Client: The target is a DUF3343 domain-containing protein from Aminobacteriaceae: MKDVRCIVTFEVTSMALLFERTCRKKGIPAKVVPVPRKLSSSCGLACEFPCGSADDVRALCIERKIDVESYHELEDDWT

The starting binder is a nanobody: QVQLQESGGGLVQAGGSLRLSCAASGNTSGIKALGWYRQAPGKEREFVAAITSGGNTVYADSVKGRFTISRDNAKNTVYLQMNSLKPEDTAVYYCASDTLRYWGQGTQVTVSS

The predicted pose of the binder on its target:
């Protein structure tokens, strides 16, 4: 069994903050996190969100013009 | 690496209908949502509608009930059915990917009274 983290990266810090705020207003418990070691980000910030909300998150970012850098699904490595 | 191509724009009388298409090509496996924006002369680009791979749709208040977004997964194509068109809908319509990094070149929609 593997756990998956759903991560979005940003070029600009203000977009990471907007993402977190916008998602939380819609009841999606997103949070700003440091960029995971496997990834890089222009601003050093990312957001994590529940993977079950990925569809809603993508629609929301398009609707609210949240300029994300990239979306990632990161697996825990149990080996 | 991803190309978006809009089509279906044109001139139509108020009350008429148009159907826009947005075809995605290239490395599209990472694209999970597509959206439509529009920009009238002298105005900021505004959101119109979006659809996700899961079928979730969202519409701007100004187009709800008149526009319908849909997708054909087999063709990697998203459609915007625009009914009951108004002169206020006159704009260049752009297709955009879910990261807002890929945009089409736009298709003109002109609604005359």
């Amino acid at each position: 069994m593997k756990d998956v983290r759903c991560i979005v990266t940003f070029e600009v810090t203000s977009m990471a903050l907007l993402f977190e705020r916008t998602c939380r207003k819609k009841g999606i418990p997103a949070k700003v996190v440091p960029v995971p070691r496997k990834l890089s980000s222009s601003c050093g910030l990312a957001c994590e969100f529940p993977c079950g909300s990925a569809d809603d998150v993508r629609a929301l970012c398009i609707e609210r013009k949240i300029d994300v850098e990239s979306y990632h699904e990161l697996e825990d490595d149990w080996t | 690496q991803v190309q978006l191509q809009e089509s279906g724009g044109g001139l139509v009388q108020a009350g008429g209908s148009l159907r826009l298409s947005c075809a995605a090509s290239g490395n599209t496996s990472g694209i999970k949502a597509l959206g439509w924006y529009r920009q009238a002369p002298g105005k900021e680009r505004e959101f119109v509608a979006a659809i996700t791979s899961g079928g979730n749709t969202v519409y701007a208040d100004s187009v709800k009930g008149r526009f319908t977004i849909s997708r054909d997964n087999a063709k990697n194509t998203v459609y915007l059915q625009m009914n009951s068109l108004k002169p206020e809908d006159t704009a260049v319509y752009y297709c955009a990917s879910d990261t807002l990094r890929y945009w089409g070149q736009g298709t003109q929609v002109t609604v005359s009274s």

Where does it sit?

Consultant: Against a target helix bearing D55, R58, A59 and I62, and the loop and strand that follow. Binder CDR2 meets the helix's acidic start, framework residues Y37 and F47 cover target I62, and CDR3 reaches the strand and target E11. Numbering is sequential along each chain. All structures and outcomes here come from computational prediction, with no laboratory measurement behind them. Each step mutates the current lead and is compared with it.

Client: What about K32E with L100Y? Binder K32 rests against target R58, and binder L100 against target K65, I66 and D67.

Consultant: The modelled interaction gets much weaker, and the binder has no reliable placement. Glutamate might seem a natural partner for arginine, but its effect cannot be separated from the bulkier tyrosine's.

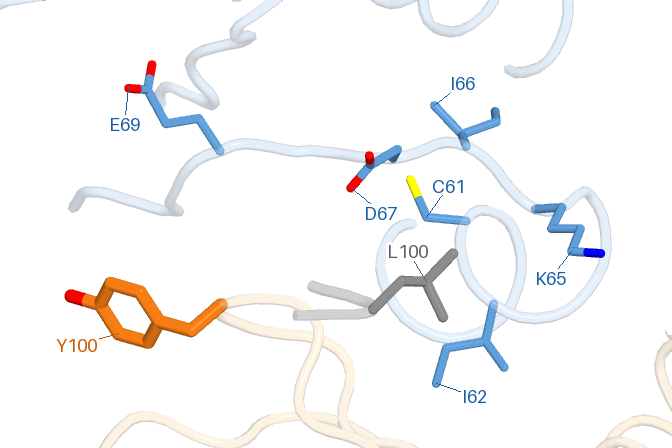
L100Y overlaid on the earlier pose near target K65, I66 and D67, with the old side chain gray, the new orange and target residues blue. Only one of the repeated predictions is pictured each time, with dashes for its possible hydrogen bonds; the text goes by what most predictions agree on, which may be fewer bonds.

Client: And T52G with L100K? Binder T52 hydrogen-bonds to target D55 and touches A59, while the leucine lies along the target loop.

Consultant: Much weaker too, with no trustworthy modelled complex. Glycine removes the bonding hydroxyl, and lysine may be repelled by target K65; either could be responsible.

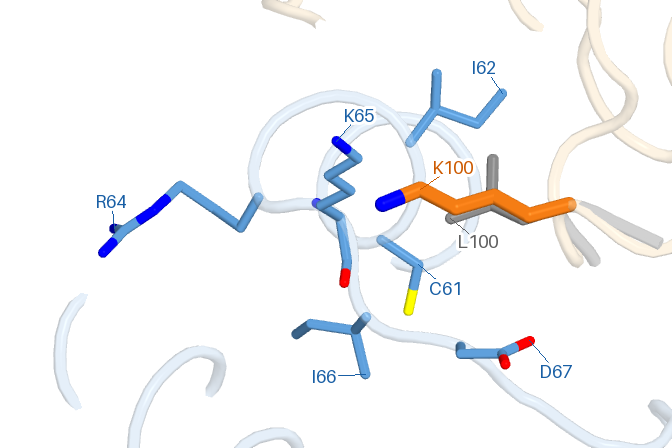
L100K overlaid on the earlier pose near target K65, I66 and D67.

Client: Binder T99 touches target V68 and Y71. What does T99V do?

Consultant: The modelled interaction is essentially unchanged, so the starting design stays. Valine only grazes target V68 and E69. Its similar size may explain the tolerance.

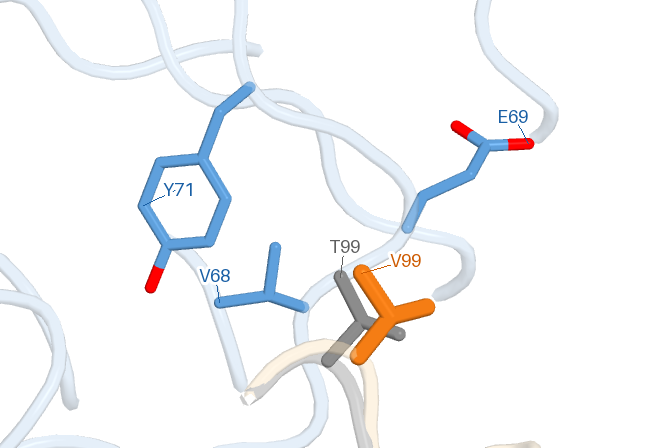
T99V beside target V68, E69 and Y71.

Client: How about N56R with D98N? Binder N56 hydrogen-bonds to target D56, and binder D98 forms a salt bridge with target R58 and touches I62.

Consultant: They weaken the modelled interaction greatly, leaving the pose uncertain. Arginine could be too long for the asparagine's place, or losing the aspartate's charge could matter.

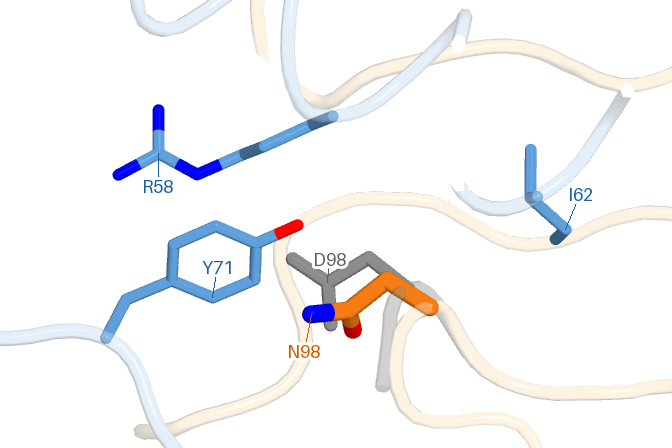
D98N with target R58, I62 and Y71.

Client: What about G30L with S97K? The glycine just brushes target R58, and the serine target I62.

Consultant: The modelled interaction gets stronger, and this becomes the current lead. Neither new residue touches the target consistently, and binder D98 loses contact with target I62, so the contacts don't explain the gain.

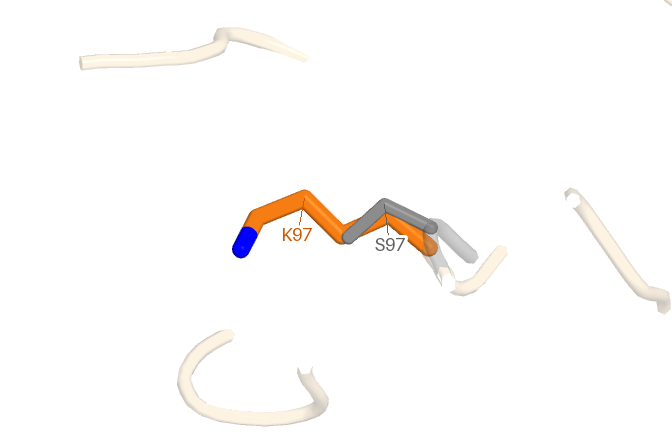
S97K, with no target residue near enough to draw.

Client: And T52N with D98F? The threonine meets target D55 and A59; the aspartate still pairs with target R58.

Consultant: The predicted interaction is far weaker, without a dependable pose. Asparagine may miss threonine's bonding geometry, while phenylalanine replaces a charge with considerable bulk. Their shares are unknown.

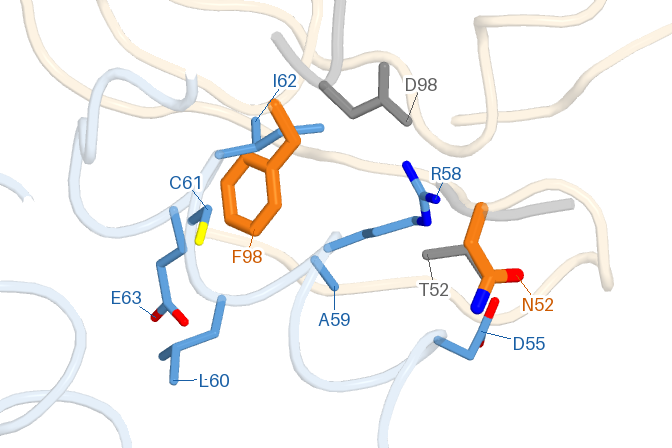
D98F and T52N overlaid on the earlier pose near target D55, R58 and A59.

Client: Binder S53 skims target D55, and binder R101 forms a salt bridge with target E11. What happens with S53R and R101Y?

Consultant: Modelled binding weakens sharply, and no convincing placement emerges. Tyrosine cannot supply the positive charge facing target E11, a plausible cause that this pair doesn't isolate.

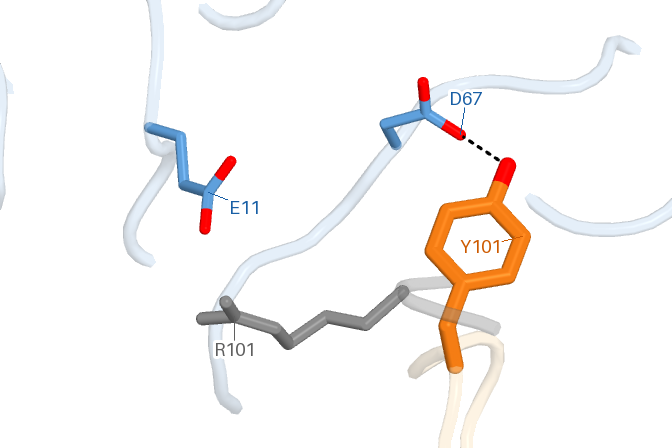
R101Y near target E11 and D67.

Client: How about N56Y with L100N? In the current lead, the asparagine bonds to target D56 and the leucine leans on target K65.

Consultant: Again the modelled interaction gets much weaker, with the pose unresolved. Tyrosine may crowd a small polar site, and asparagine offers little nonpolar surface to the target lysine's carbon chain.

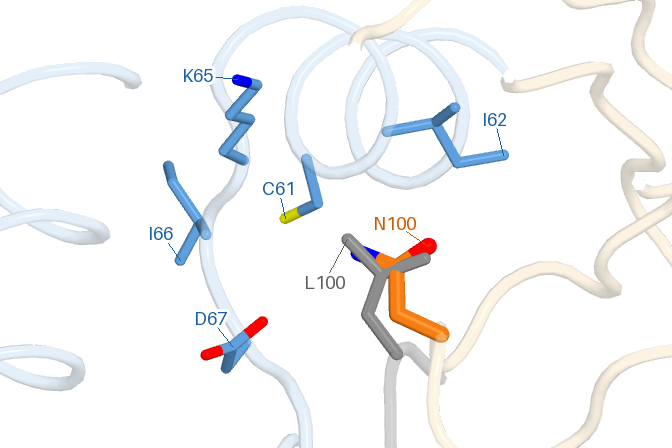
L100N near target I62, K65 and I66.

Client: What if that leucine against target K65 changes alone, as L100F?

Consultant: The modelled interaction weakens. Phenylalanine finds no lasting target contact, and a backbone hydrogen bond between binder R45 and target K65 disappears. Leucine's shape apparently matters along with its hydrophobicity.

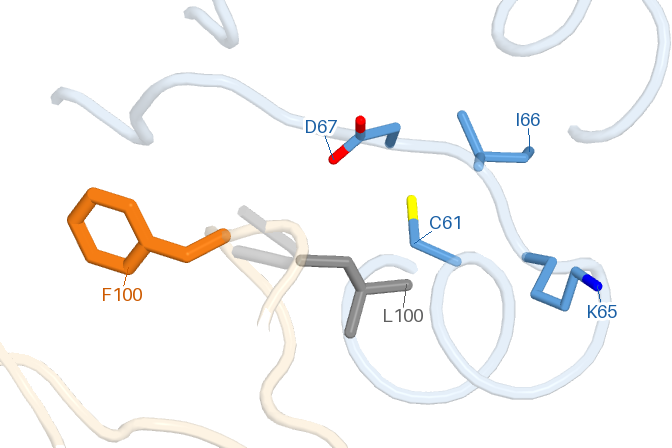
L100F near target K65, I66 and D67.

Client: Binder A50 sits against target I62. What about A50V?

Consultant: This strengthens the modelled interaction and joins the current lead. Valine keeps the contact with target I62 and also reaches A59. Its extra methyl groups probably fill spare room against the helix's nonpolar face.

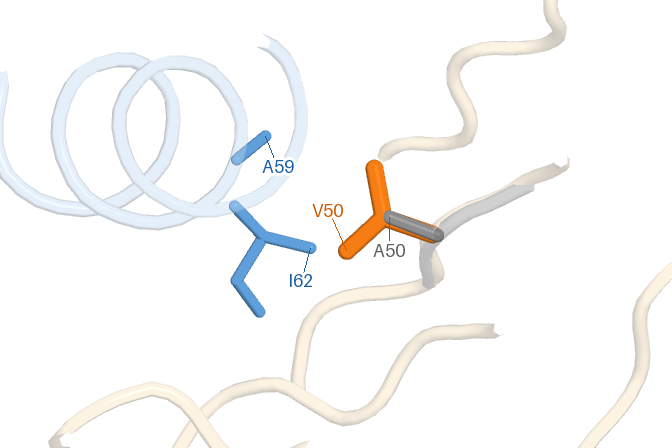
A50V beside target A59 and I62.

Client: And V50Y, replacing that valine against target A59 and I62?

Consultant: The predicted interaction becomes much weaker, and the binder cannot be placed reliably. A space that suits valine better than alanine is probably too tight for tyrosine's ring.

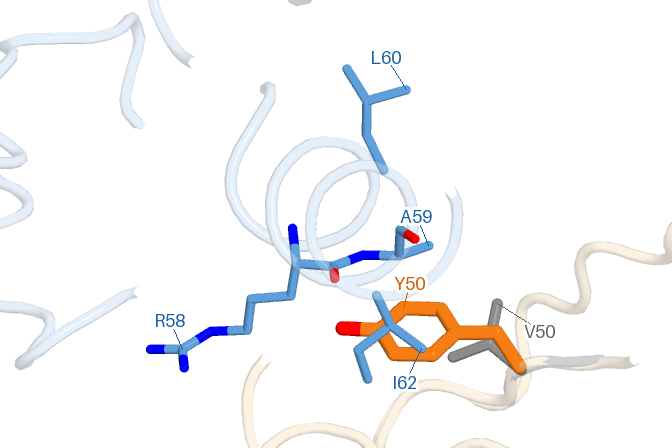
V50Y overlaid on the earlier pose near target R58, A59 and I62.

Client: What does R101Q do, given the arginine's salt bridge to target E11?

Consultant: It greatly weakens the modelled interaction, leaving no credible pose. Glutamine is polar but shorter and neutral. Together with the tyrosine variant, this suggests that arginine's charge and reach matter here.

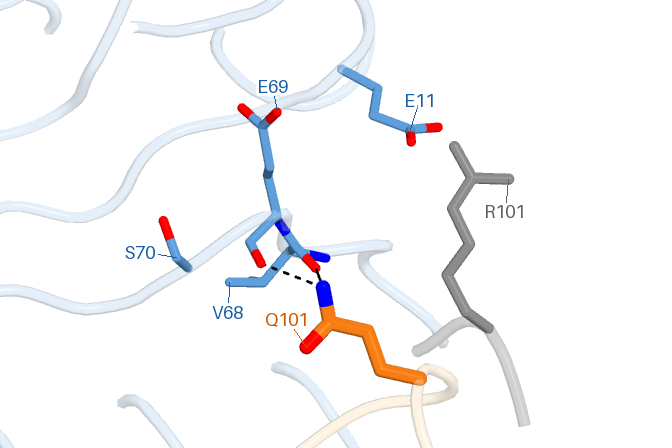
R101Q with target E11, V68 and E69.

Client: And T52Y, where threonine bonds to target D55 and touches A59?

Consultant: Far weaker in the model, with no settled placement. Variants with glycine, asparagine and tyrosine all fare badly here, although only tyrosine is tested alone. Threonine's compact pairing of hydroxyl and methyl seems suited to an aspartate beside an alanine.

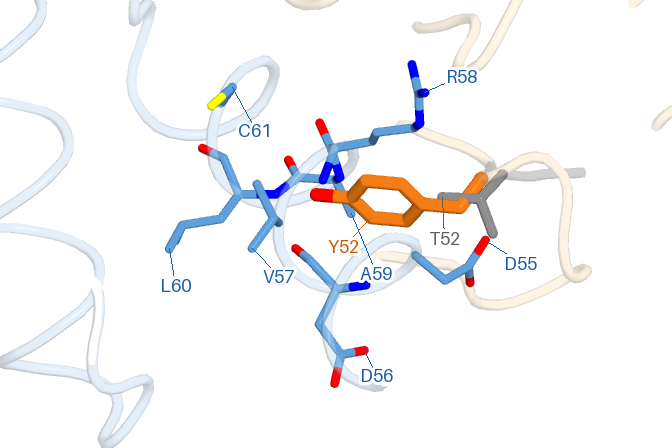
T52Y overlaid on the earlier pose near target D55, D56 and A59.

Client: How about L34M with S53R? The leucine only grazes target I62, and the serine target D55.

Consultant: The modelled interaction gets weaker. Both replacements keep those marginal contacts, and binder A33 gains one with target R58. Nothing there clearly explains the decline.

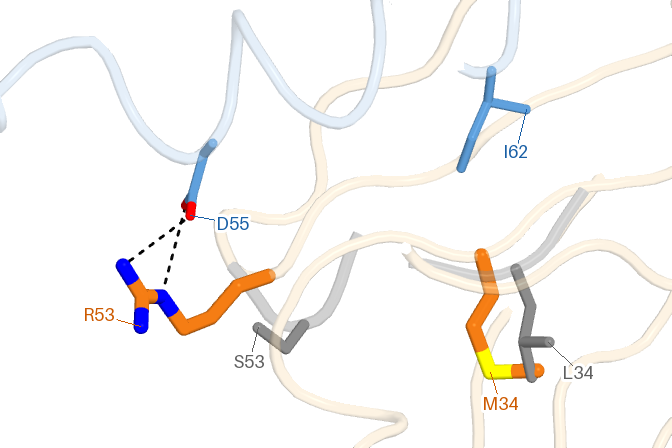
S53R and L34M with target D55 and I62.

Client: What about L30H with A96V? Binder L30 has no consistent target partner, and binder A96 brushes target I62.

Consultant: The pair makes the modelled interaction stronger, and both enter the current lead. Histidine still lacks a steady contact, valine only brushes target I62, and the salt bridge from binder D98 to target R58 is lost. The gain may be indirect, perhaps through loop shape; the contacts don't account for it.

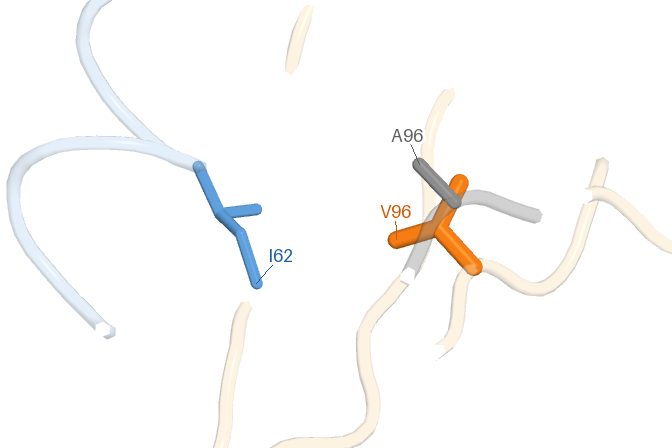
A96V beside target I62.

Client: And S53R with G54N? The serine skims target D55, and the glycine's backbone hydrogen-bonds to it.

Consultant: Predicted strength holds about level, so the current lead stays. Binder R53 gains a salt bridge to target D55, but binder N54 hardly reaches that residue, and binder T52 loses its bond to it and its contact with target A59. Binder K32 now touches target A54 and D55, while lying near the like charge of target R58. Gains and losses plausibly cancel.

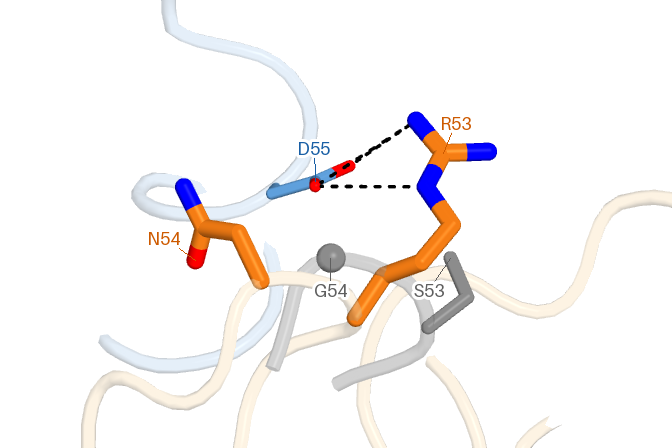
S53R and G54N beside target D55.

Client: What about N56S with V96A? The asparagine bonds to target D56, and the valine lightly touches target I62.

Consultant: They weaken the modelled interaction, and neither is kept. Serine bonds to target D55 instead, binder D98 regains its bridge to target R58, and binder L100 loses a contact it has with target I62 in the current lead. The switched bond or the reduced packing could be responsible.

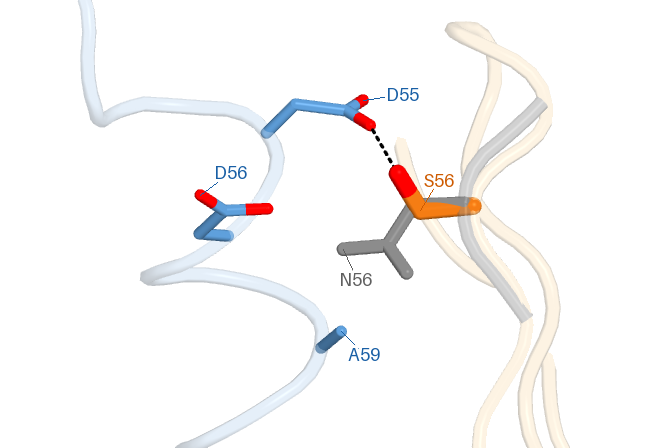
N56S with target D55, D56 and A59.

Client: Which design comes out best overall?

Consultant: The one carrying G30H, A50V, A96V and S97K relative to the start: QVQLQESGGGLVQAGGSLRLSCAASGNTSHIKALGWYRQAPGKEREFVAVITSGGNTVYADSVKGRFTISRDNAKNTVYLQMNSLKPEDTAVYYCVKDTLRYWGQGTQVTVSS

Its modelled interaction is much stronger than the starting design's, with moderate confidence in the predicted interface.

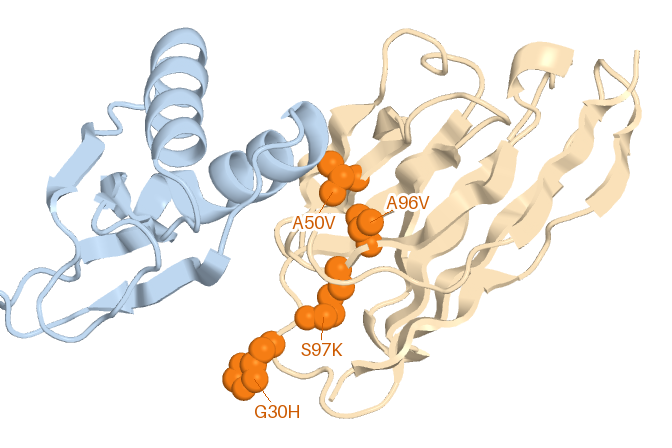
The final complex, with the target pale blue, the binder pale orange and side chains differing from the start as orange spheres.

Client: So what does this target want from a binder?

Consultant: The predictions favor snug nonpolar cover for target A59 and I62. Binder V50 is the only gain traced to a single mutation, alongside Y37 and F47, which are never varied. At target D55 and D56, they favor compact hydrogen-bonding partners: binder T52, N56 and the G54 backbone. In CDR3, they favor leucine at 100 against target I62 and K65, and arginine at 101, which finally pairs with target E11 and D67. Binder position 99 accepts threonine or valine.

Binder H30, V96 and K97 are worth keeping, though they arrive in paired mutations and hardly touch the target. The predictions argue against aromatic rings at binder positions 50, 52 and 100, and against neutralizing R101. A salt bridge alone is no guarantee: the variant adding one to target D55 gains nothing overall, and the best design does without the one to target R58.